# Side-chain swaps in a minibinder for a DUF1858 protein

The target is a DUF1858 domain-containing protein from Schleiferilactobacillus.

Target sequence: MIQIKATTPVYDLVHAHPDIVGIMVDIGFTRIADPAVLNTVGHFVDLRKGARLMQISLAKVKQDFAKAGYEVVDNDQ

Starting binder sequence: SDYKELGKGLLEVLDEPDSMEEFKEKLAKVLIDYPEYKDIQENVMSMTSDQLLDVSAMLLLEVKRRTQ

Structure prediction before any mutation:
């Protein structure tokens, strides 16, 4: 499985792994498919903040990413 | 100037914890001084999460255009 951090900006996740756009849209983050949103808000929002803002369980986000081959690491240290 | 301060306010709203209600309240507060966004400011509390992301993107783009 590929590890991704819940605190990495969505812009960076998508540019490292372009298939993440489709995964996020299927979870419910539909607006990040619009480049205007990704290229602005995507620099300042990560999966943790995005889940909070969209009222989506972070546990569901982690589960759906795991099905796609990504382990979401949520370390606050 | 005004758009530089708008940008700083938007970044603080996006960086803040926790609830959708808090996000909406802070965004409305940032827009009080920007009469060109009065319609957004007056309607923010009834927006969906998708609408709020779209508005945030539009505002950030405008800040970028006005401050370059």
């Amino acid at each position: 499985m590929i590890q991704i951090k819940a605190t990495t900006p969505v812009y960076d996740l998508v540019h490292a792994h372009p298939d993440i756009v489709g995964i996020m849209v299927d979870i419910g983050f539909t607006r990040i498919a619009d480049p205007a949103v990704l290229n602005t808000v995507g620099h300042f929002v990560d999966l943790r903040k995005g889940a909070r803002l969209m009222q989506i369980s972070l546990a569901k986000v982690k589960q759906d990413f795991a099905k796609a081959g990504y382990e979401v690491v949520d370390n606050d240290q | 100037s005004d758009y530089k301060e708008l940008g700083k306010g938007l970044l603080e709203v996006l960086d803040e914890p926790d609830s959708m209600e808090e996000f909406k309240e802070k965004l409305a507060k940032v827009l009080i001084d920007y009469p060109e966004y009065k319609d957004i400011q007056e309607n923010v509390m009834s927006m969906t999460s998708d609408q709020l992301l779209d508005v945030s993107a539009m505002l950030l783009l405008e800040v970028k255009r006005r401050t370059q």

All structures and binding outcomes here are predicted by computation, not measured.

## Mutant 1: S49W/D54Y

Binder Ser49 hydrogen-bonds to the backbone of target Leu53 and touches target Met54, while binder Asp54 forms a salt bridge with target Arg31. Is S49W/D54Y predicted to bind more strongly?

Result: No, predicted binding is far weaker, and the starting sequence remains the working design. No reliable bound structure emerges. The bulky rings may disrupt both polar links, but their effects cannot be separated.

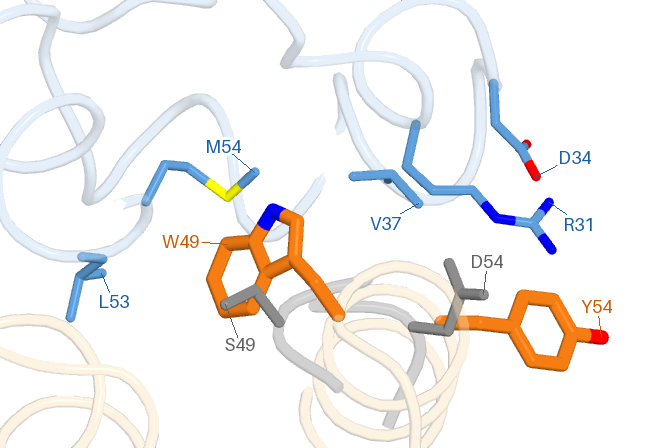
S49W/D54Y near target Arg31, Leu53 and Met54, with old side chains in gray, new ones in orange and target residues in blue. Dashes in these pictures mark polar contacts in a single prediction; the text follows the consensus of the predictions, so the two can differ.

## Mutant 2: D54K/L60I

Binder Asp54 pairs with target Arg31, and binder Leu60 rests against target Thr40, Val41 and Phe44. If we make D54K/L60I, do we lose predicted affinity?

Result: Yes, computed affinity falls steeply, and the working design stands. The mutant's placement is uncertain. A likely cause is the lysine, which puts a positive charge beside the positive arginine.

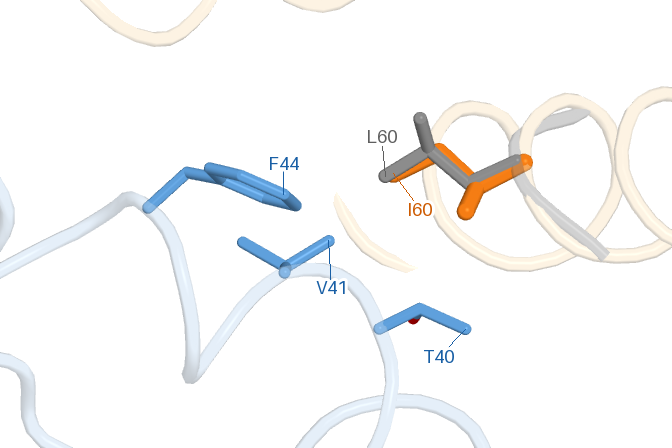
L60I beside target Thr40, Val41 and Phe44.

## Mutant 3: F23N/D50V

Binder Phe23, in helix 2, touches target Leu53, and binder Asp50, in helix 4, lies against target Arg31. Would you keep F23N/D50V or drop it?

Result: Drop it; modelled binding suffers badly. With no dependable complex to inspect, either swap could be responsible: asparagine gives up hydrophobic surface, and valine takes a polar neighbour from the arginine.

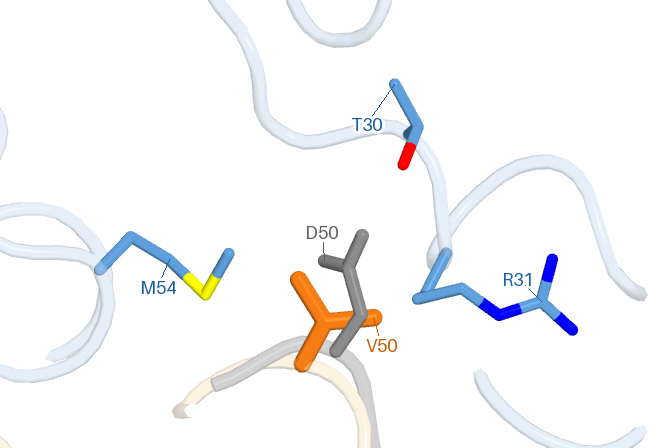
D50V laid onto the working design's pose, near target Thr30, Arg31 and Met54.

## Mutant 4: S49W/A57L

Binder Ser49 meets target Leu53 and Met54, and binder Ala57 touches target Val37. What verdict describes the predicted binding consequence of S49W/A57L?

Result: Decline. The predicted loss is large, so neither swap is kept. The new contacts are unresolved, but enlarging two small residues on helix 4 could hold it away from the target.

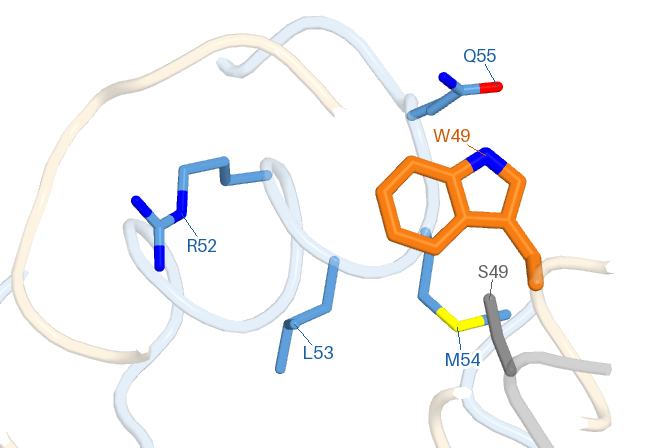
S49W beside target Arg52, Leu53 and Met54.

## Mutant 5: L11K

Binder Leu11, in helix 1, leans on target Phe44. Is L11K predicted to bind more strongly?

Result: Yes, it appears stronger in the prediction, and L11K enters the working design. Binder Lys11 still touches the ring, so the contacts alone do not explain the gain. Lysine's hydrocarbon stem may preserve the packing while its charged tip faces water.

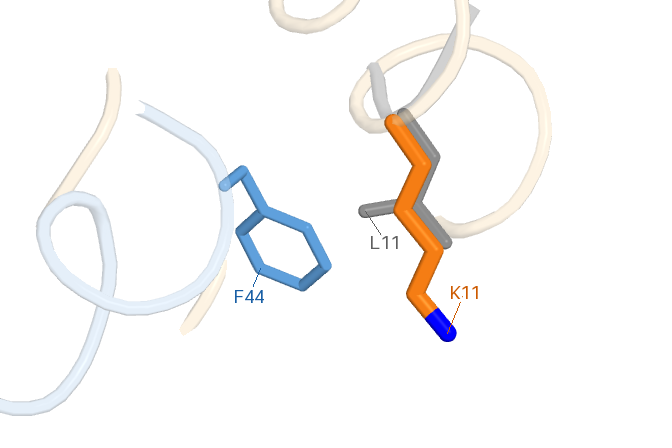
L11K against target Phe44.

## Mutant 6: A57D/L60H

Binder Ala57 covers target Val37, and binder Leu60 covers target Thr40, Val41 and Phe44. If we make A57D/L60H, do we lose predicted affinity?

Result: Yes, expected affinity drops sharply, and both swaps are discarded. No convincing binding arrangement is found. Polar side chains probably pay heavily to shed water against this largely nonpolar patch.

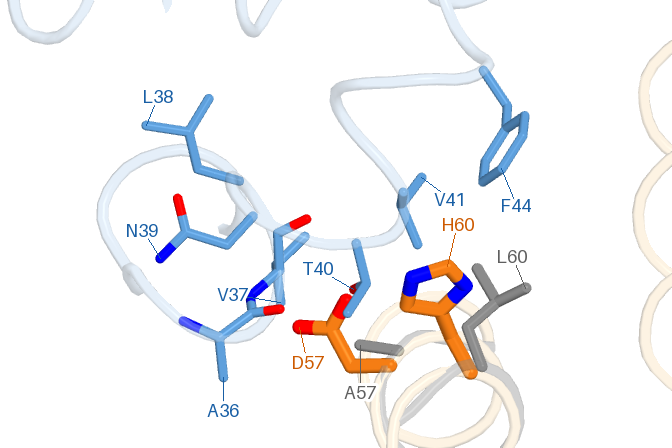
A57D/L60H overlaid on the working design's pose, near target Val37, Thr40, Val41 and Phe44.

## Mutant 7: F23Q

The ring of binder Phe23 contacts target Leu53. Would you keep F23Q or drop it?

Result: Drop it; predicted binding suffers. Binder Gln23 only grazes that leucine. This single swap suggests that a polar amide is a poor substitute for hydrophobic surface here.

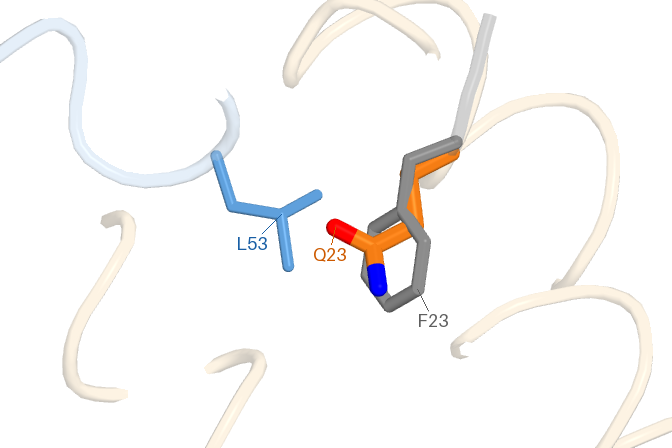
F23Q beside target Leu53.

## Mutant 8: L53G/L60V

The binder's own Leu53 lies against target Arg31 and Met54, while its Leu60 meets target Thr40, Val41 and Phe44. What does L53G/L60V do to predicted binding?

Result: Decline. Computed binding is much weaker, with no trustworthy pose, and the working design is unchanged. Both swaps remove packing surface, and both may destabilize helix 4, since glycine and valine favor helices less than leucine does.

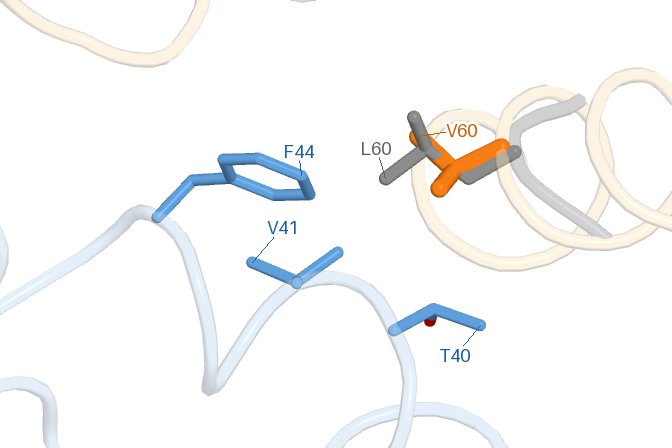
L60V superimposed on the working design's pose, with target Thr40, Val41 and Phe44.

## Mutant 9: L14W/D15E

Binder Leu14 touches target Phe44, and binder Asp15 makes a salt bridge to target Lys49. Is L14W/D15E predicted to bind more strongly?

Result: No, modelled binding appears comparable, so the pair is not adopted. Binder Trp14 spreads across target Val41, Phe44, Val45 and Leu53, while binder Glu15 scarcely reaches target Lys49. Broader packing may offset the lost salt bridge.

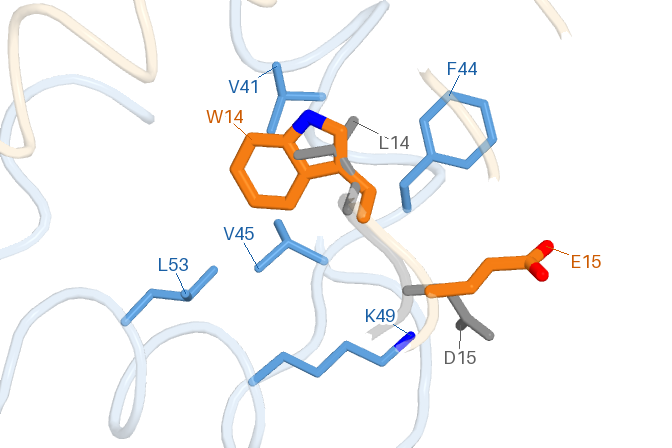
L14W/D15E with target Val41, Phe44, Val45, Lys49 and Leu53.

## Mutant 10: A57D/L60I

Binder Ala57 sits on target Val37, a helical turn from binder Leu60 on target Thr40, Val41 and Phe44. If we make A57D/L60I, do we lose predicted affinity?

Result: Yes, computed affinity falls a long way, and neither swap carries forward. The bound geometry is unclear. Isoleucine stays hydrophobic, so the aspartate's charge against a valine is the likelier problem, though it is not tested alone.

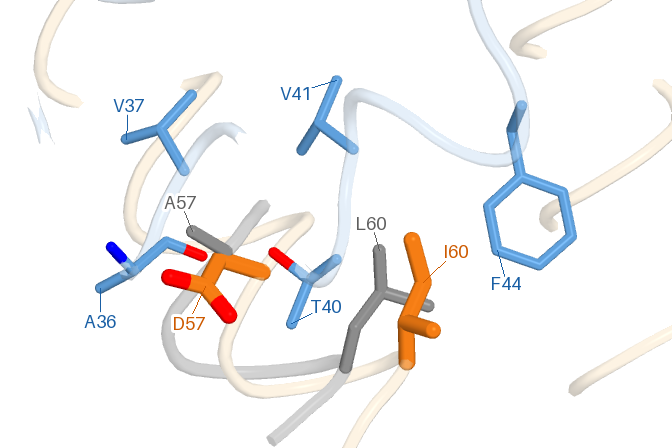
A57D/L60I near target Val37, Thr40, Val41 and Phe44.

## Mutant 11: D18A/A57F

Binder Asp18, in a loop, only brushes target Arg52 in the working design, and binder Ala57 contacts target Val37. Would you keep D18A/A57F or drop it?

Result: Drop it; expected binding suffers greatly, and the binder cannot be placed reliably. Phenylalanine may be too large for the alanine's space, and removing a negative charge near the arginine could add to the cost.

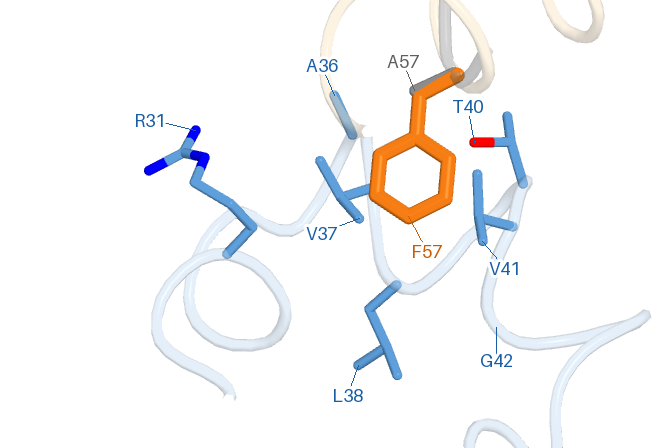
A57F laid onto the working design's pose, near target Ala36, Val37, Thr40 and Val41.

## Mutant 12: P17A/D50N

Binder Pro17, in the same loop, skims target Arg52, and binder Asp50 rests on target Arg31. Which verdict describes the predicted binding effect of P17A/D50N?

Result: Improvement. Both swaps join L11K in the working design. Binder Ala17 lightly touches target Arg52 and Leu53, binder Asn50 stays on target Arg31, and binder Asp18 gains a backbone hydrogen bond with target Arg52. Removing proline may let the loop settle better, but neither swap can be credited alone.

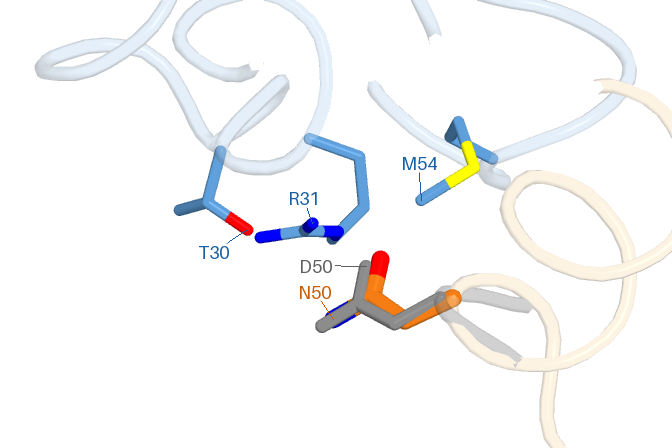
D50N beside target Thr30, Arg31 and Met54.

## Mutant 13: D54W

Binder Asp54 lies along target Arg31 and forms a salt bridge with it, but also sits near the like charge of target Asp34. Is D54W predicted to bind more strongly?

Result: No, it is predicted to bind far more weakly and is set aside. No well-defined complex results. Losing the salt bridge, adding bulk, or both apparently outweighs any relief from repulsion.

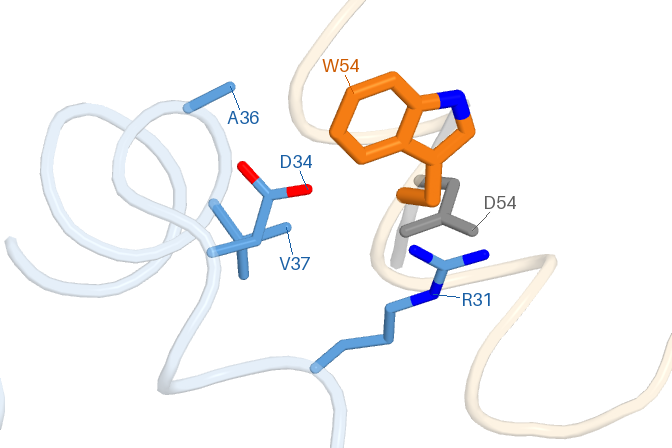
D54W near target Arg31, Asp34 and Val37.

## Mutant 14: D54N/L60E

Binder Asp54 pairs with target Arg31 near target Asp34, and binder Leu60 contacts target Thr40, Val41 and Phe44. If we make D54N/L60E, do we lose predicted affinity?

Result: Yes, modelled affinity plunges, leaving the pose in doubt and the working design as it is. Asparagine cannot form a salt bridge, and glutamate brings charge to a hydrophobic patch; either could account for the loss.

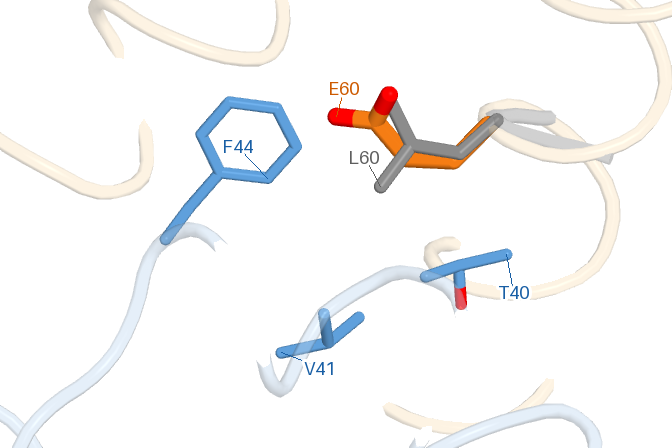
L60E facing target Thr40, Val41 and Phe44.

## Mutant 15: D18Y

Binder Asp18 now holds target Arg52 through a salt bridge and a backbone hydrogen bond. Would you keep D18Y or drop it?

Result: Either way; predicted binding hardly shifts, and the working design retains aspartate. Binder Tyr18 keeps the hydrogen bond and lies against the arginine, while binder Asp15 loses its backbone hydrogen bond with target Lys49. Ring packing may roughly repay the lost polar contacts.

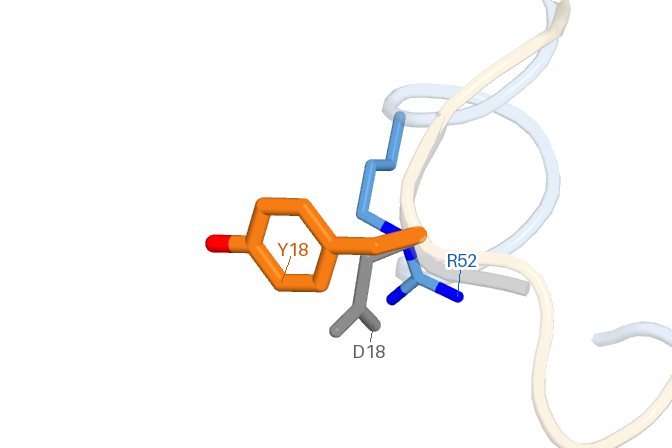
D18Y next to target Arg52.

## Mutant 16: D15S/L60I

Binder Asp15 has a salt bridge and a backbone hydrogen bond with target Lys49, and binder Leu60 meets target Thr40, Val41 and Phe44. What is the predicted binding consequence of D15S/L60I?

Result: None. Computed binding is about the same, and the working design stands. Binder Ser15 keeps the hydrogen bond without the salt bridge, binder Ile60 covers the same patch, and binder Asp18 loses its backbone hydrogen bond with target Arg52. Isoleucine seems tolerated, which points toward its partner swaps as the trouble in mutants 2 and 10.

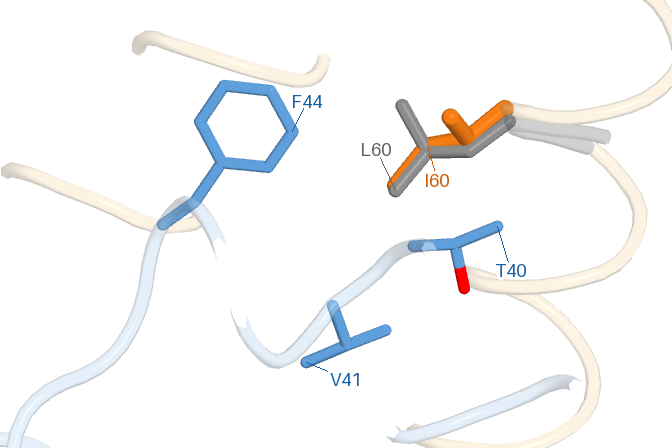
L60I against target Thr40, Val41 and Phe44.

## Mutant 17: N50Y/L60H

Binder Asn50 touches target Arg31, and binder Leu60 spans target Thr40, Val41 and Phe44. Is N50Y/L60H predicted to bind more strongly?

Result: No, predicted binding is much weaker, and the pair is rejected. Binder Tyr50 still touches target Arg31, but binder His60 reaches only target Thr40 and Phe44. The backbone hydrogen bond between binder Asp18 and target Arg52 also disappears. Poorer hydrophobic coverage is a plausible cause, although the tyrosine may contribute.

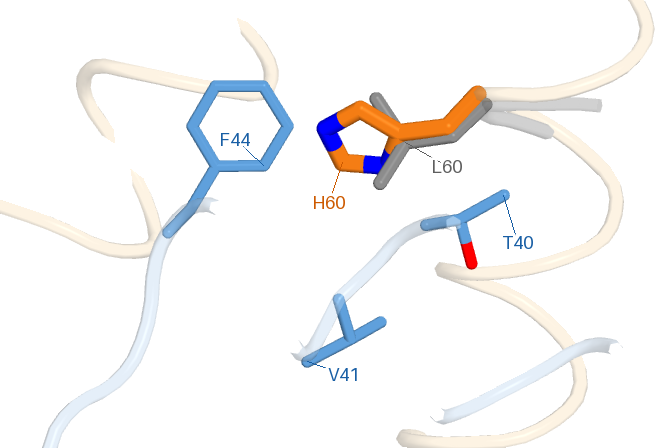
L60H with target Thr40, Val41 and Phe44.

## Mutant 18: L14K/N50T

Binder Leu14 touches target Phe44 and shares a backbone hydrogen bond with target Lys49, while binder Asn50 contacts target Arg31. If we make L14K/N50T, do we lose predicted affinity?

Result: Yes, expected affinity falls heavily, and neither swap is retained. The model offers no firm pose. Lysine may sit poorly on a nonpolar surface near target Lys49, and branched threonine may strain helix 4.

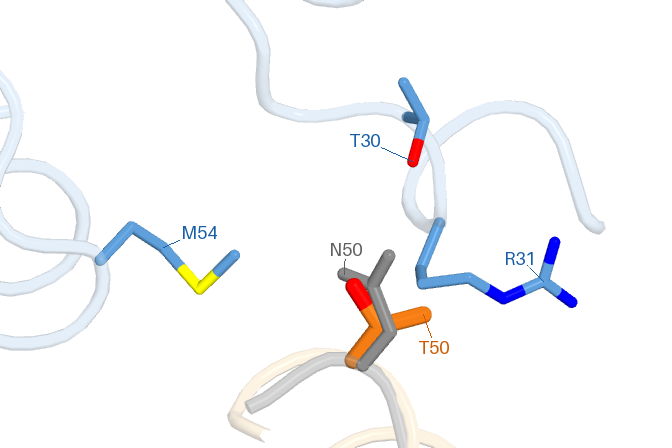
N50T overlaid on the working design's pose, near target Thr30, Arg31 and Met54.

## Mutant 19: L14F/F23V

Binder Leu14 contacts target Phe44 and Lys49, whereas binder Phe23 no longer touches the target consistently. Would you keep L14F/F23V or drop it?

Result: Keep it; predicted binding improves, and both swaps enter the working design. Binder Phe14 retains the leucine's contacts and adds target Val41, binder Val23 grazes target Leu53, and binder Met20 gains contact with target Met54. Binder Asp18 loses its backbone hydrogen bond with target Arg52, and binder Asp54 loses its packing against target Arg31 but keeps the salt bridge. Better hydrophobic coverage probably outweighs these losses, though the swaps are not tested separately.

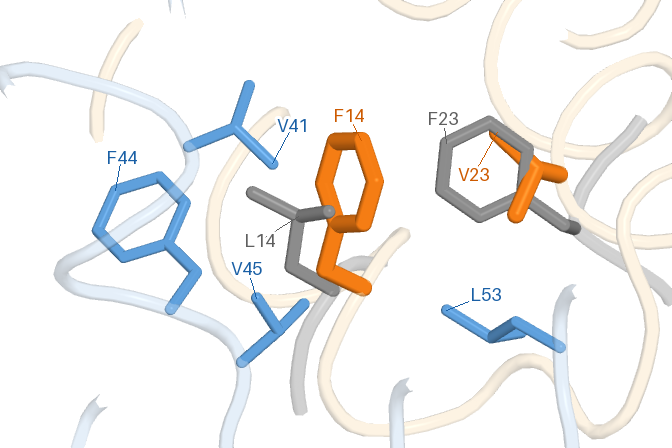
L14F/F23V with target Val41, Phe44, Val45 and Leu53.

## The resulting design

The best design overall is mutant 19, carrying L11K/L14F/P17A/F23V/D50N. It is predicted to bind far better than the start, with a confidently modelled interface.

Final binder sequence: SDYKELGKGLKEVFDEADSMEEVKEKLAKVLIDYPEYKDIQENVMSMTSNQLLDVSAMLLLEVKRRTQ

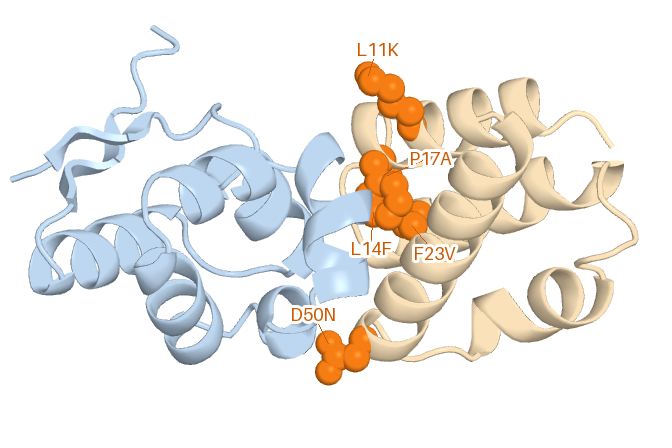
The final complex, with the target in pale blue, the binder in pale orange and side chains that differ from the start as orange spheres.

## What this target wants from a binder

The predictions favor hydrophobic coverage of target Val41 and Phe44. Binder Phe14 and Leu60 supply it, flanked by binder Leu61 on target Thr40. Isoleucine appears acceptable at binder position 60, whereas every mutant with a polar or charged residue at 14 or 60 fares badly, always alongside another swap. At binder position 11, however, lysine is preferred to leucine.

Along binder helix 4, the predictions favor Asp54 for its salt bridge, with Asn50 and Leu53 nearby, all meeting target Arg31. They also favor keeping binder Ser49 and Ala57 small, against target Met54 and Val37 respectively. Tryptophan at binder position 54 is disfavored on its own; paired swaps also warn against positive charge there, bulk at 49 or 57, aspartate at 57 and glycine at 53.

Around target Lys49 and Arg52 the predictions allow more freedom: backbone hydrogen bonds hold the lysine, and the salt bridges from binder positions 15 and 18 seem replaceable. Binder Met20 covers target Leu53 and Met54, and at nearby binder position 23 the predictions favor a nonpolar side chain over a polar amide.